Nanobody substitutions against a DsrE family protein

The target is a DsrE family protein from Thermodesulfobium.

Target sequence: MAKKAFIALTSGPDNPEKVIGAFIMANAAFAMDYEVTMWLQSGGVFTAVKGMFERITYKDYDPLEIYVKNFIEQGGKFYLCVCASKARNITEKDLVSNAQIVGAGRAMLDISESDLVMFY

Starting nanobody, numbered sequentially along the chain: QVQLVESGGGLVQAGGTLKLSCAASGSLSSFDSFAWYRQAPGKQRELVASITSGDSTDYADSVKGRFTISKDNAENTLYLRMNSLKPEDTAVYYCKAARRGGNFILFYWGQGTQVTVSS

Modelled complex:
């Protein structure tokens, strides 16, 4: 079976270094031939919202926009917490490709099937 | 999403020949390098052969003189010709591509194709 990595991201515009750090580890997981799911909670939901992730940058790191585009190109999947999304008036139309809004049940299923789990 | 799909694996007798193909969903020119890896049961995935976009090649010692990596940009396909196959070559063979994505190198893998060499 394919190897699976689950990365939870709870930081957003409030902590751009943590956001980019999560994607750096996603790149490392792809390099090791993992399928990667990124679960977005709290402010982390903004990393998959068109018009929002383009504004997240940190010093001389590549801007988040590059990481998000590369994540999608490598087949990464975004799952957005339904509660966090509703609180921020985010709907499916606002999202990048390979992104969907899901409940905690889906997140727990993905965690239970994952070989690696990381939290940011 | 970039996809790499391997084909051409199968069962072959020792001393035989196989040619593996790796079809890319996009242009090969968008990548900086390509490689074939293999993984035998219970072993780590190991590099078999690599080729750069400029056609510079390299081979693992265990396959030098027997295997040839090549690519066809017009067909968007990477190849591995395997001659003089040995039972020790039995493994799942994976295609890999790499490109620069900003300050990071991005890697793309195929799903693998099984090669079985019988004595």
């Amino acid at each position: 079976m394919a190897k699976k990595a689950f990365i939870a991201l709870t930081s957003g515009p409030d902590n751009p270094e943590k956001v980019i750090g999560a994607f750096i580890m996603a790149n490392a997981a792809f390099a090791m031939d993992y399928e990667v799911t990124m679960w977005l909670q709290s402010g982390g939901v903004f990393t998959a919202v068109k018009g929002m992730f383009e504004r997240i940058t940190y010093k001389d790191y590549d801007p988040l926009e590059i990481y998000v585009k590369n994540f999608i190109e490598q087949g990464g999947k975004f799952y957005l917490c339904v509660c966090a999304s509703k609180a921020r008036n985010i709907t499916e139309k606002d999202l990048v490709s390979n992104a969907q809004i899901v409940g905690a049940g889906r997140a727990m299923l993905d965690i239970s099937e994952s070989d690696l789990v990381m939290f940011y | 999403q970039v996809q790499l799909v391997e084909s051409g694996g199968g069962l072959v007798q020792a001393g035989g020949t196989l040619k593996l193909s790796c079809a890319a969903s996009g242009s090969l020119s968008s990548f900086d390098s390509f490689a074939w890896y293999r993984q035998a049961p219970g072993k780590q995935r190991e590099l078999v052969a690599s080729i750069t976009s400029g056609d510079s090649t390299d081979y693992a010692d265990s396959v030098k003189g027997r295997f040839t990596i090549s690519k066809d940009n017009a067909e968007n396909t990477l190849y591995l010709r395997m001659n003089s196959l040995k039972p020790e070559d039995t493994a799942v063979y994976y295609c890999k591509a790499a490109r620069r994505g900003g300050n990071f190198i991005l890697f793309y893998w195929g799903q693998g194709t099984q090669v079985t060499v019988s004595s």

All structures, and all judgments of whether a change helps binding, are computed rather than measured.

When F104K and Y108T are introduced into the starting design, the current lead, predicted binding declines sharply. Both sit in the binder's CDR3 loop, where F104 packs against target I24, and Y108 hydrogen-bonds to target E73 and lies against E73 and Q74. The variant has no reliable bound structure. Giving up both aromatic rings may cost too much contact surface.

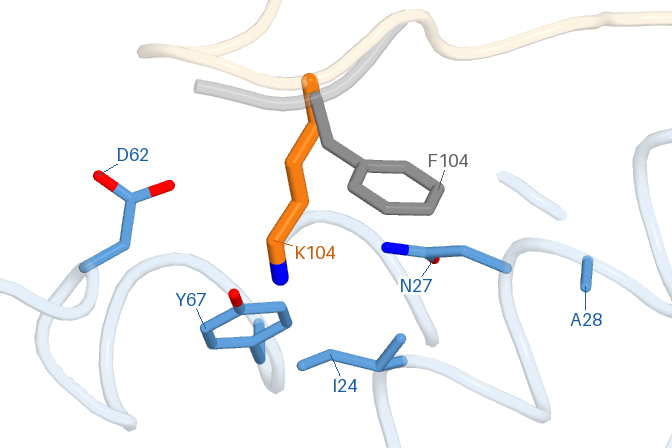
F104K, laid onto the lead's pose near target I24, D62 and Y67, with the old side chain gray, the new one orange and target residues blue. In every panel, a dashed line is a polar contact in that particular model; the discussion ignores those that don't recur across predictions.

For the G101R and F107P variant, binding probably deteriorates greatly. In the lead, the G101 backbone hydrogen-bonds to target N70 and F107 rests on target A31, but the variant cannot be placed with confidence. Replacing glycine and introducing proline both restrict backbone shape, so either could distort the loop.

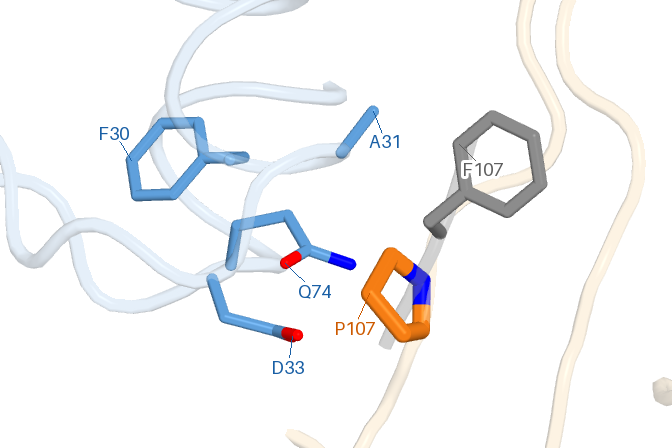
F107P beside target F30, A31, D33 and Q74.

If R99K and Y108F are tested together, they should come out far behind the current lead. Binder R99 hydrogen-bonds to target N70 and forms a salt bridge with E73, the same glutamate that Y108 hydrogen-bonds to. Lysine keeps the charge but lacks arginine's broad hydrogen-bonding head, and phenylalanine lacks the hydroxyl. No dependable pose emerges, perhaps because the hold on E73 weakens from both sides.

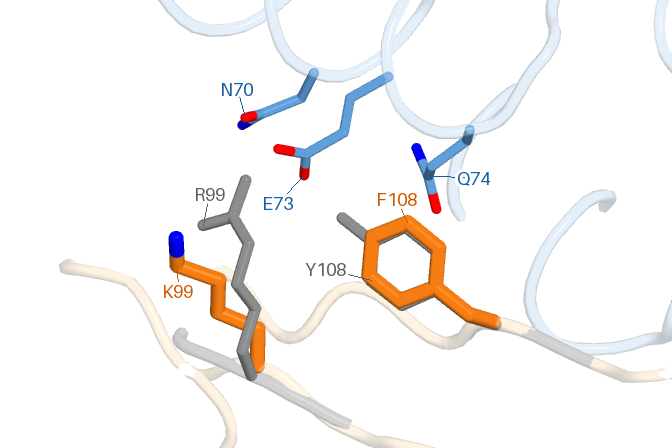
Y108F and R99K, laid onto the lead's pose near target N70, E73 and Q74.

Consider F107W, which is predicted to worsen binding severely. It enlarges the ring that rests on target A31, and the binding geometry becomes uncertain. The bulkier indole may not fit the loop as it stands, though no new contacts are available to confirm this.

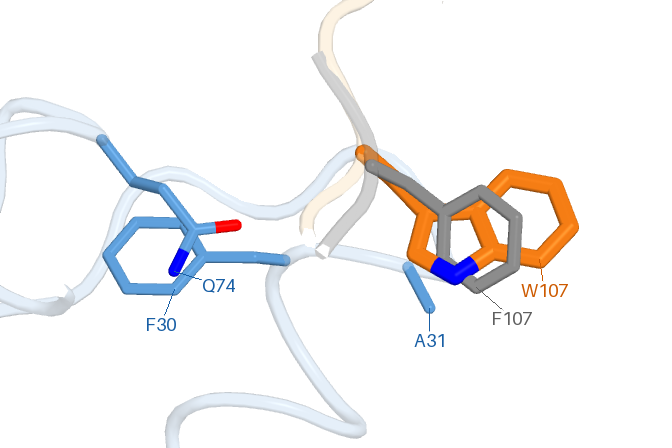
F107W beside target F30, A31 and Q74.

With L106I and Y108F, the binder's predicted affinity falls steeply. L106 lies against target N70 and Q74 in the lead, while the variant finds no convincing placement. Isoleucine branches closer to the backbone and may sit poorly on this helix, but the hydroxyl at 108 disappears too, so the cause is ambiguous.

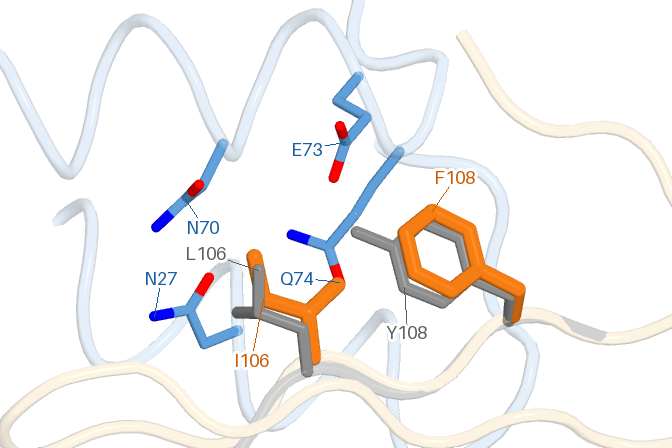
L106I and Y108F, laid onto the lead's pose near target N27, N70, E73 and Q74.

The pairing of N103Y and F107L draws a flag for a large predicted affinity loss. Binder N103 hydrogen-bonds to target D62 through both backbone and side chain. Tyrosine puts a bulky ring in place of that compact amide, while leucine removes the ring over target A31. Without a trustworthy pose, the two effects cannot be separated.

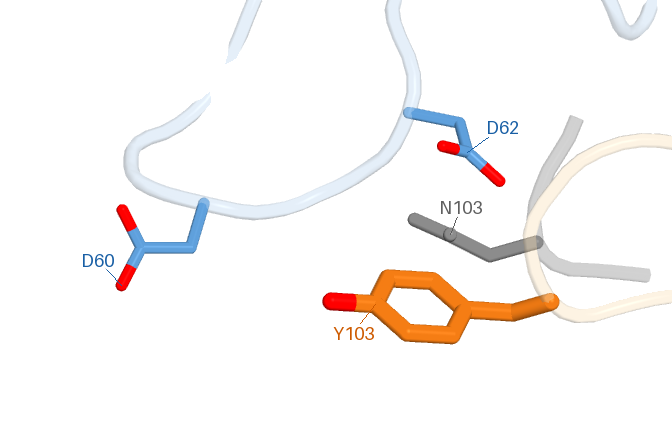
N103Y beside target D60 and D62.

When G102S and L106I enter the current lead, modelled binding drops dramatically. G102 only grazes target D62, so any value it has may lie in loop flexibility. The complex is again unresolved, and the recurrence of L106I casts suspicion on isoleucine's fit against target N70 and Q74 without proving it responsible.

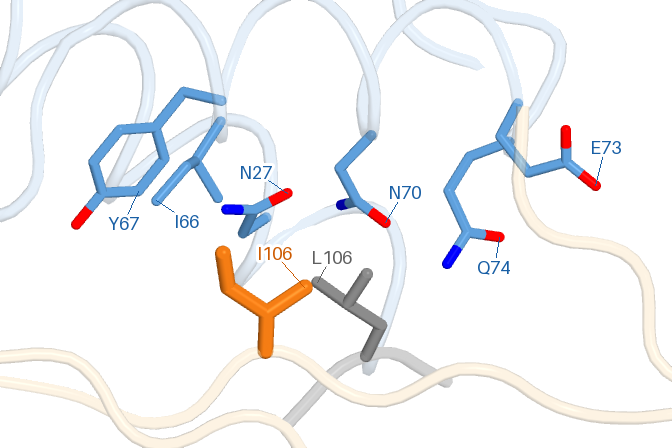
L106I among target N27, I66, Y67, N70, E73 and Q74.

For the F104Q and L106S variant, binding probably deteriorates. The nanobody adopts a different pose, in which Q104 packs and hydrogen-bonds with target D62 and Y67, replacing the phenylalanine's contact with I24. S106 makes no lasting contact where leucine lay on target N70 and Q74. The new polar contacts apparently fail to offset the lost packing.

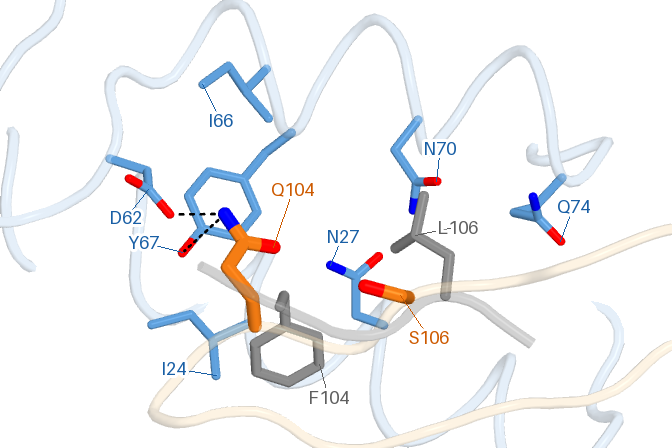
F104Q and L106S among target I24, D62, Y67, N70 and Q74.

If R99K is combined with Y108I, the variant should trail the current lead by a wide margin. Both side chains that engage target E73 change, and this time the ring at 108 goes along with its hydroxyl. No credible pose results, consistent with this part of the target helix being an anchor.

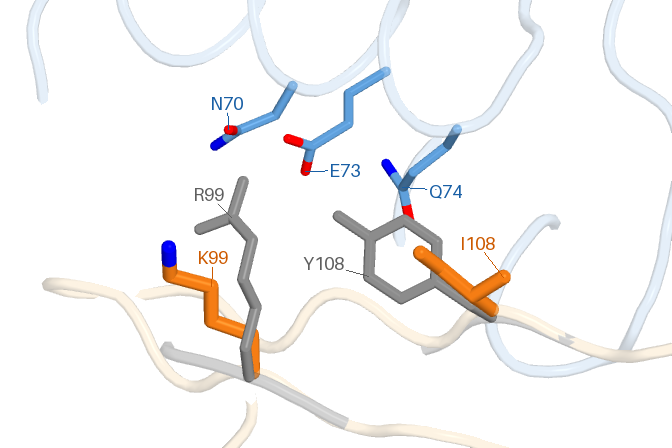
Y108I and R99K, laid onto the lead's pose near target N70, E73 and Q74.

Consider N103H with F107D, which is expected to weaken binding greatly. Histidine may not reproduce asparagine's hydrogen bonding to target D62. Aspartate brings negative charge to the spot over nonpolar target A31, close to acidic D33. Both are plausible costs, but the variant's placement is too uncertain to tell.

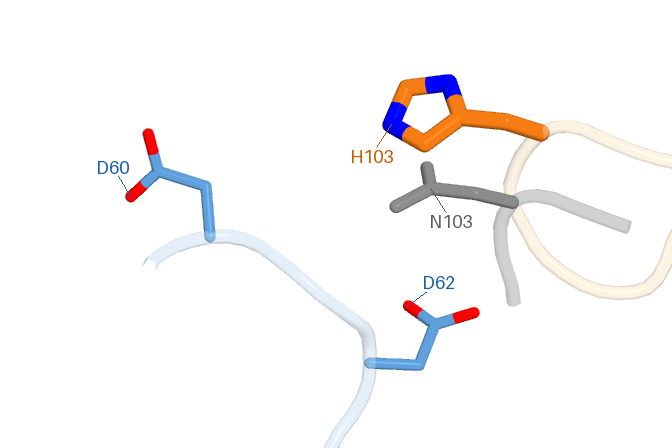
N103H, laid onto the lead's pose near target D60 and D62.

With R99K and F107L, computed affinity falls a long way. The binder gives up both the arginine linking target N70 and E73 and the ring on A31, and no clear pose remains. Every variant with R99K has fared badly, which suggests that charge alone is insufficient, although each carries a second substitution.

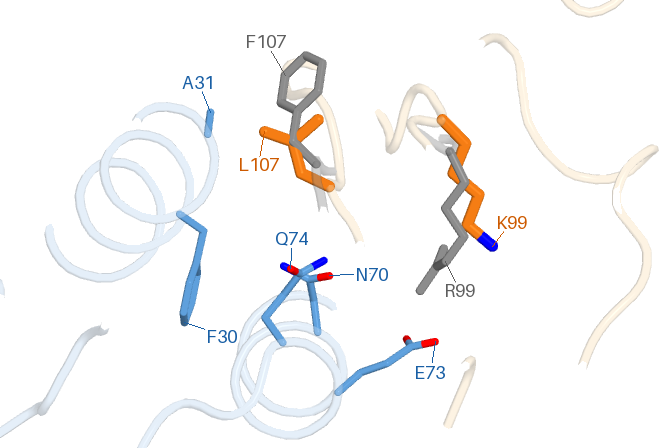
F107L and R99K beside target F30, A31, N70, E73 and Q74.

L106F together with Y108F draws a flag for a predicted affinity gain. Where leucine touched target N70 and Q74, F106 spreads across N27, I66, Y67 and N70. F108 still lies on target E73 and Q74 without the hydrogen bond. The backbone of binder I105 gains a hydrogen bond to target N27, while binder V2 stops packing on E73 and G101 loses its bond to N70.

This variant differs from the L106I and Y108F variant only at 106, so phenylalanine is clearly favored over isoleucine there, probably because its broad ring covers more of the helices. Whether Y108F helps or is merely tolerated remains open. Both substitutions carry forward in the new lead.

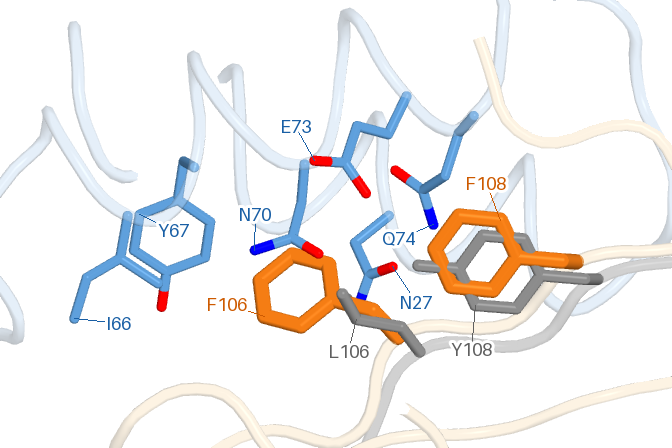
L106F and Y108F among target N27, I66, Y67, N70, E73 and Q74.

When N103R and F107W are added to the current lead, predicted binding improves. R103 keeps the backbone hydrogen bond to target D62, forms a salt bridge with it and reaches the backbone of D60, so a long, positive side chain seems to suit this acidic loop. W107 retains the packing on target A31 and the backbone hydrogen bond to Q74 that F107 makes in this lead.

F107W alone was very unfavorable in the starting design, so its effect may depend on its neighbors, or R103 may outweigh a cost. Neither substitution can be credited alone, and the pair becomes part of the lead.

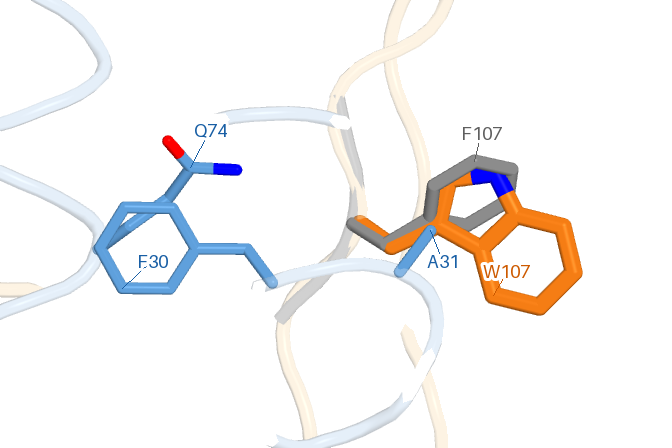
F107W beside target F30, A31 and Q74.

For the G101H variant, binding probably deteriorates severely. The glycine only brushes target D62 and I66, whereas histidine packs against I66. That added contact does not explain the loss. One possibility is that the loop needs glycine's small size or backbone freedom, which would also fit the earlier G101R result.

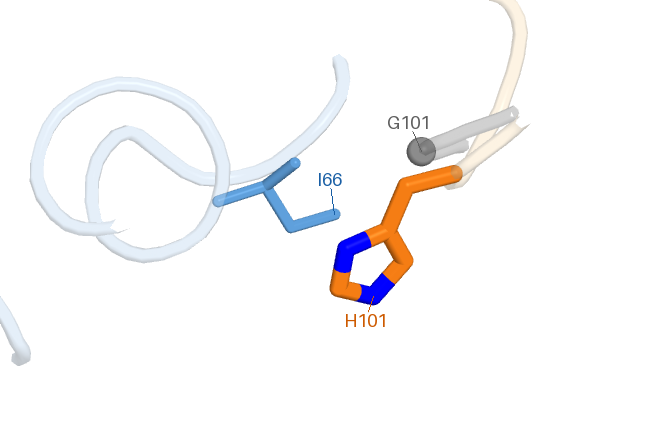
G101H beside target I66.

If F104Q is tested alone, it should come out ahead of the current lead. F104 now packs on target I24 and Y67. Glutamine gives up I24 but stays against Y67 and hydrogen-bonds to it, suggesting that a well-placed polar group is worth more here than the ring. Its earlier setback may therefore reflect L106S or the different surrounding loop. F104Q joins the lead.

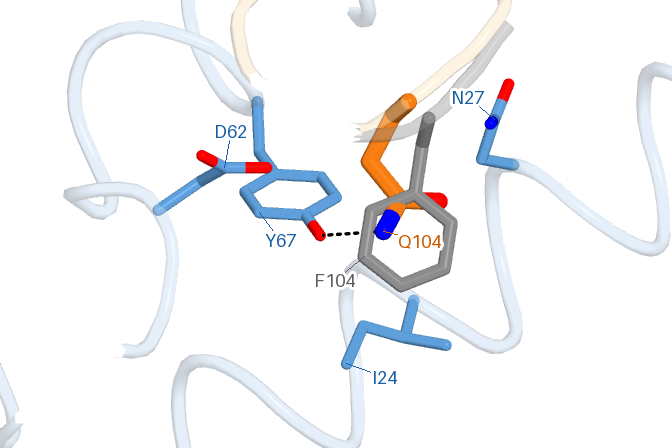
F104Q among target I24, N27, D62 and Y67.

Consider F106L with F108A, which is predicted to worsen binding drastically. In the lead, F106 covers target N27, I66, Y67, N70 and Q74, and F108 covers E73 and Q74. Shrinking both leaves no well-defined complex, consistent with these rings jointly supplying much of the packing.

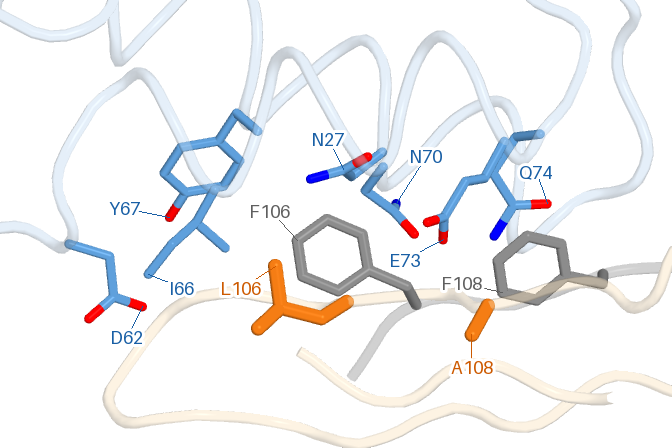
F106L and F108A among target N27, I66, Y67, N70, E73 and Q74.

The best design overall carries N103R, F104Q, L106F, F107W and Y108F. It is predicted to bind far better than the starting nanobody, with a confidently modelled interface.

Final sequence: QVQLVESGGGLVQAGGTLKLSCAASGSLSSFDSFAWYRQAPGKQRELVASITSGDSTDYADSVKGRFTISKDNAENTLYLRMNSLKPEDTAVYYCKAARRGGRQIFWFWGQGTQVTVSS

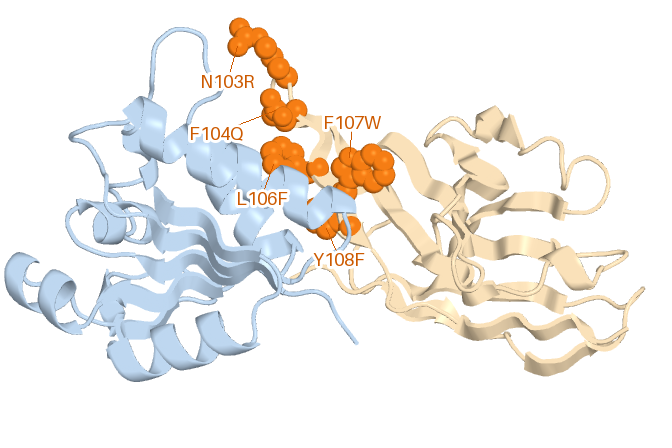
The final complex, with the target pale blue, the binder pale orange and the side chains that differ from the start as orange spheres.

Against this target, the predictions favor a CDR3 with an aromatic core and polar partners around it. The core is phenylalanine at binder 106, across the target helices bearing N27 and I66 to Q74, with a ring at 108 over E73 and Q74 and another at 107 over A31. The hydroxyl at 108 is dispensable alongside F106, and tryptophan at 107 is supported only in the remodelled loop.

Around that core, the models favor arginine at 99 for target N70 and E73, arginine at 103 for the D60 to D62 loop, and glutamine at 104 for Y67. The final model retains R103's hydrogen bonds but not its salt bridge. Binder framework contacts persist without having been varied: Q1 with target G75, the V2 backbone with E73, R45 with D33, and W109 with F30, A31 and D33.

The predictions argue against bulk at binder 101 and, less directly because these changes came in pairs, against lysine at 99, serine at 102, isoleucine or serine at 106, and nonaromatic residues at 107 or 108.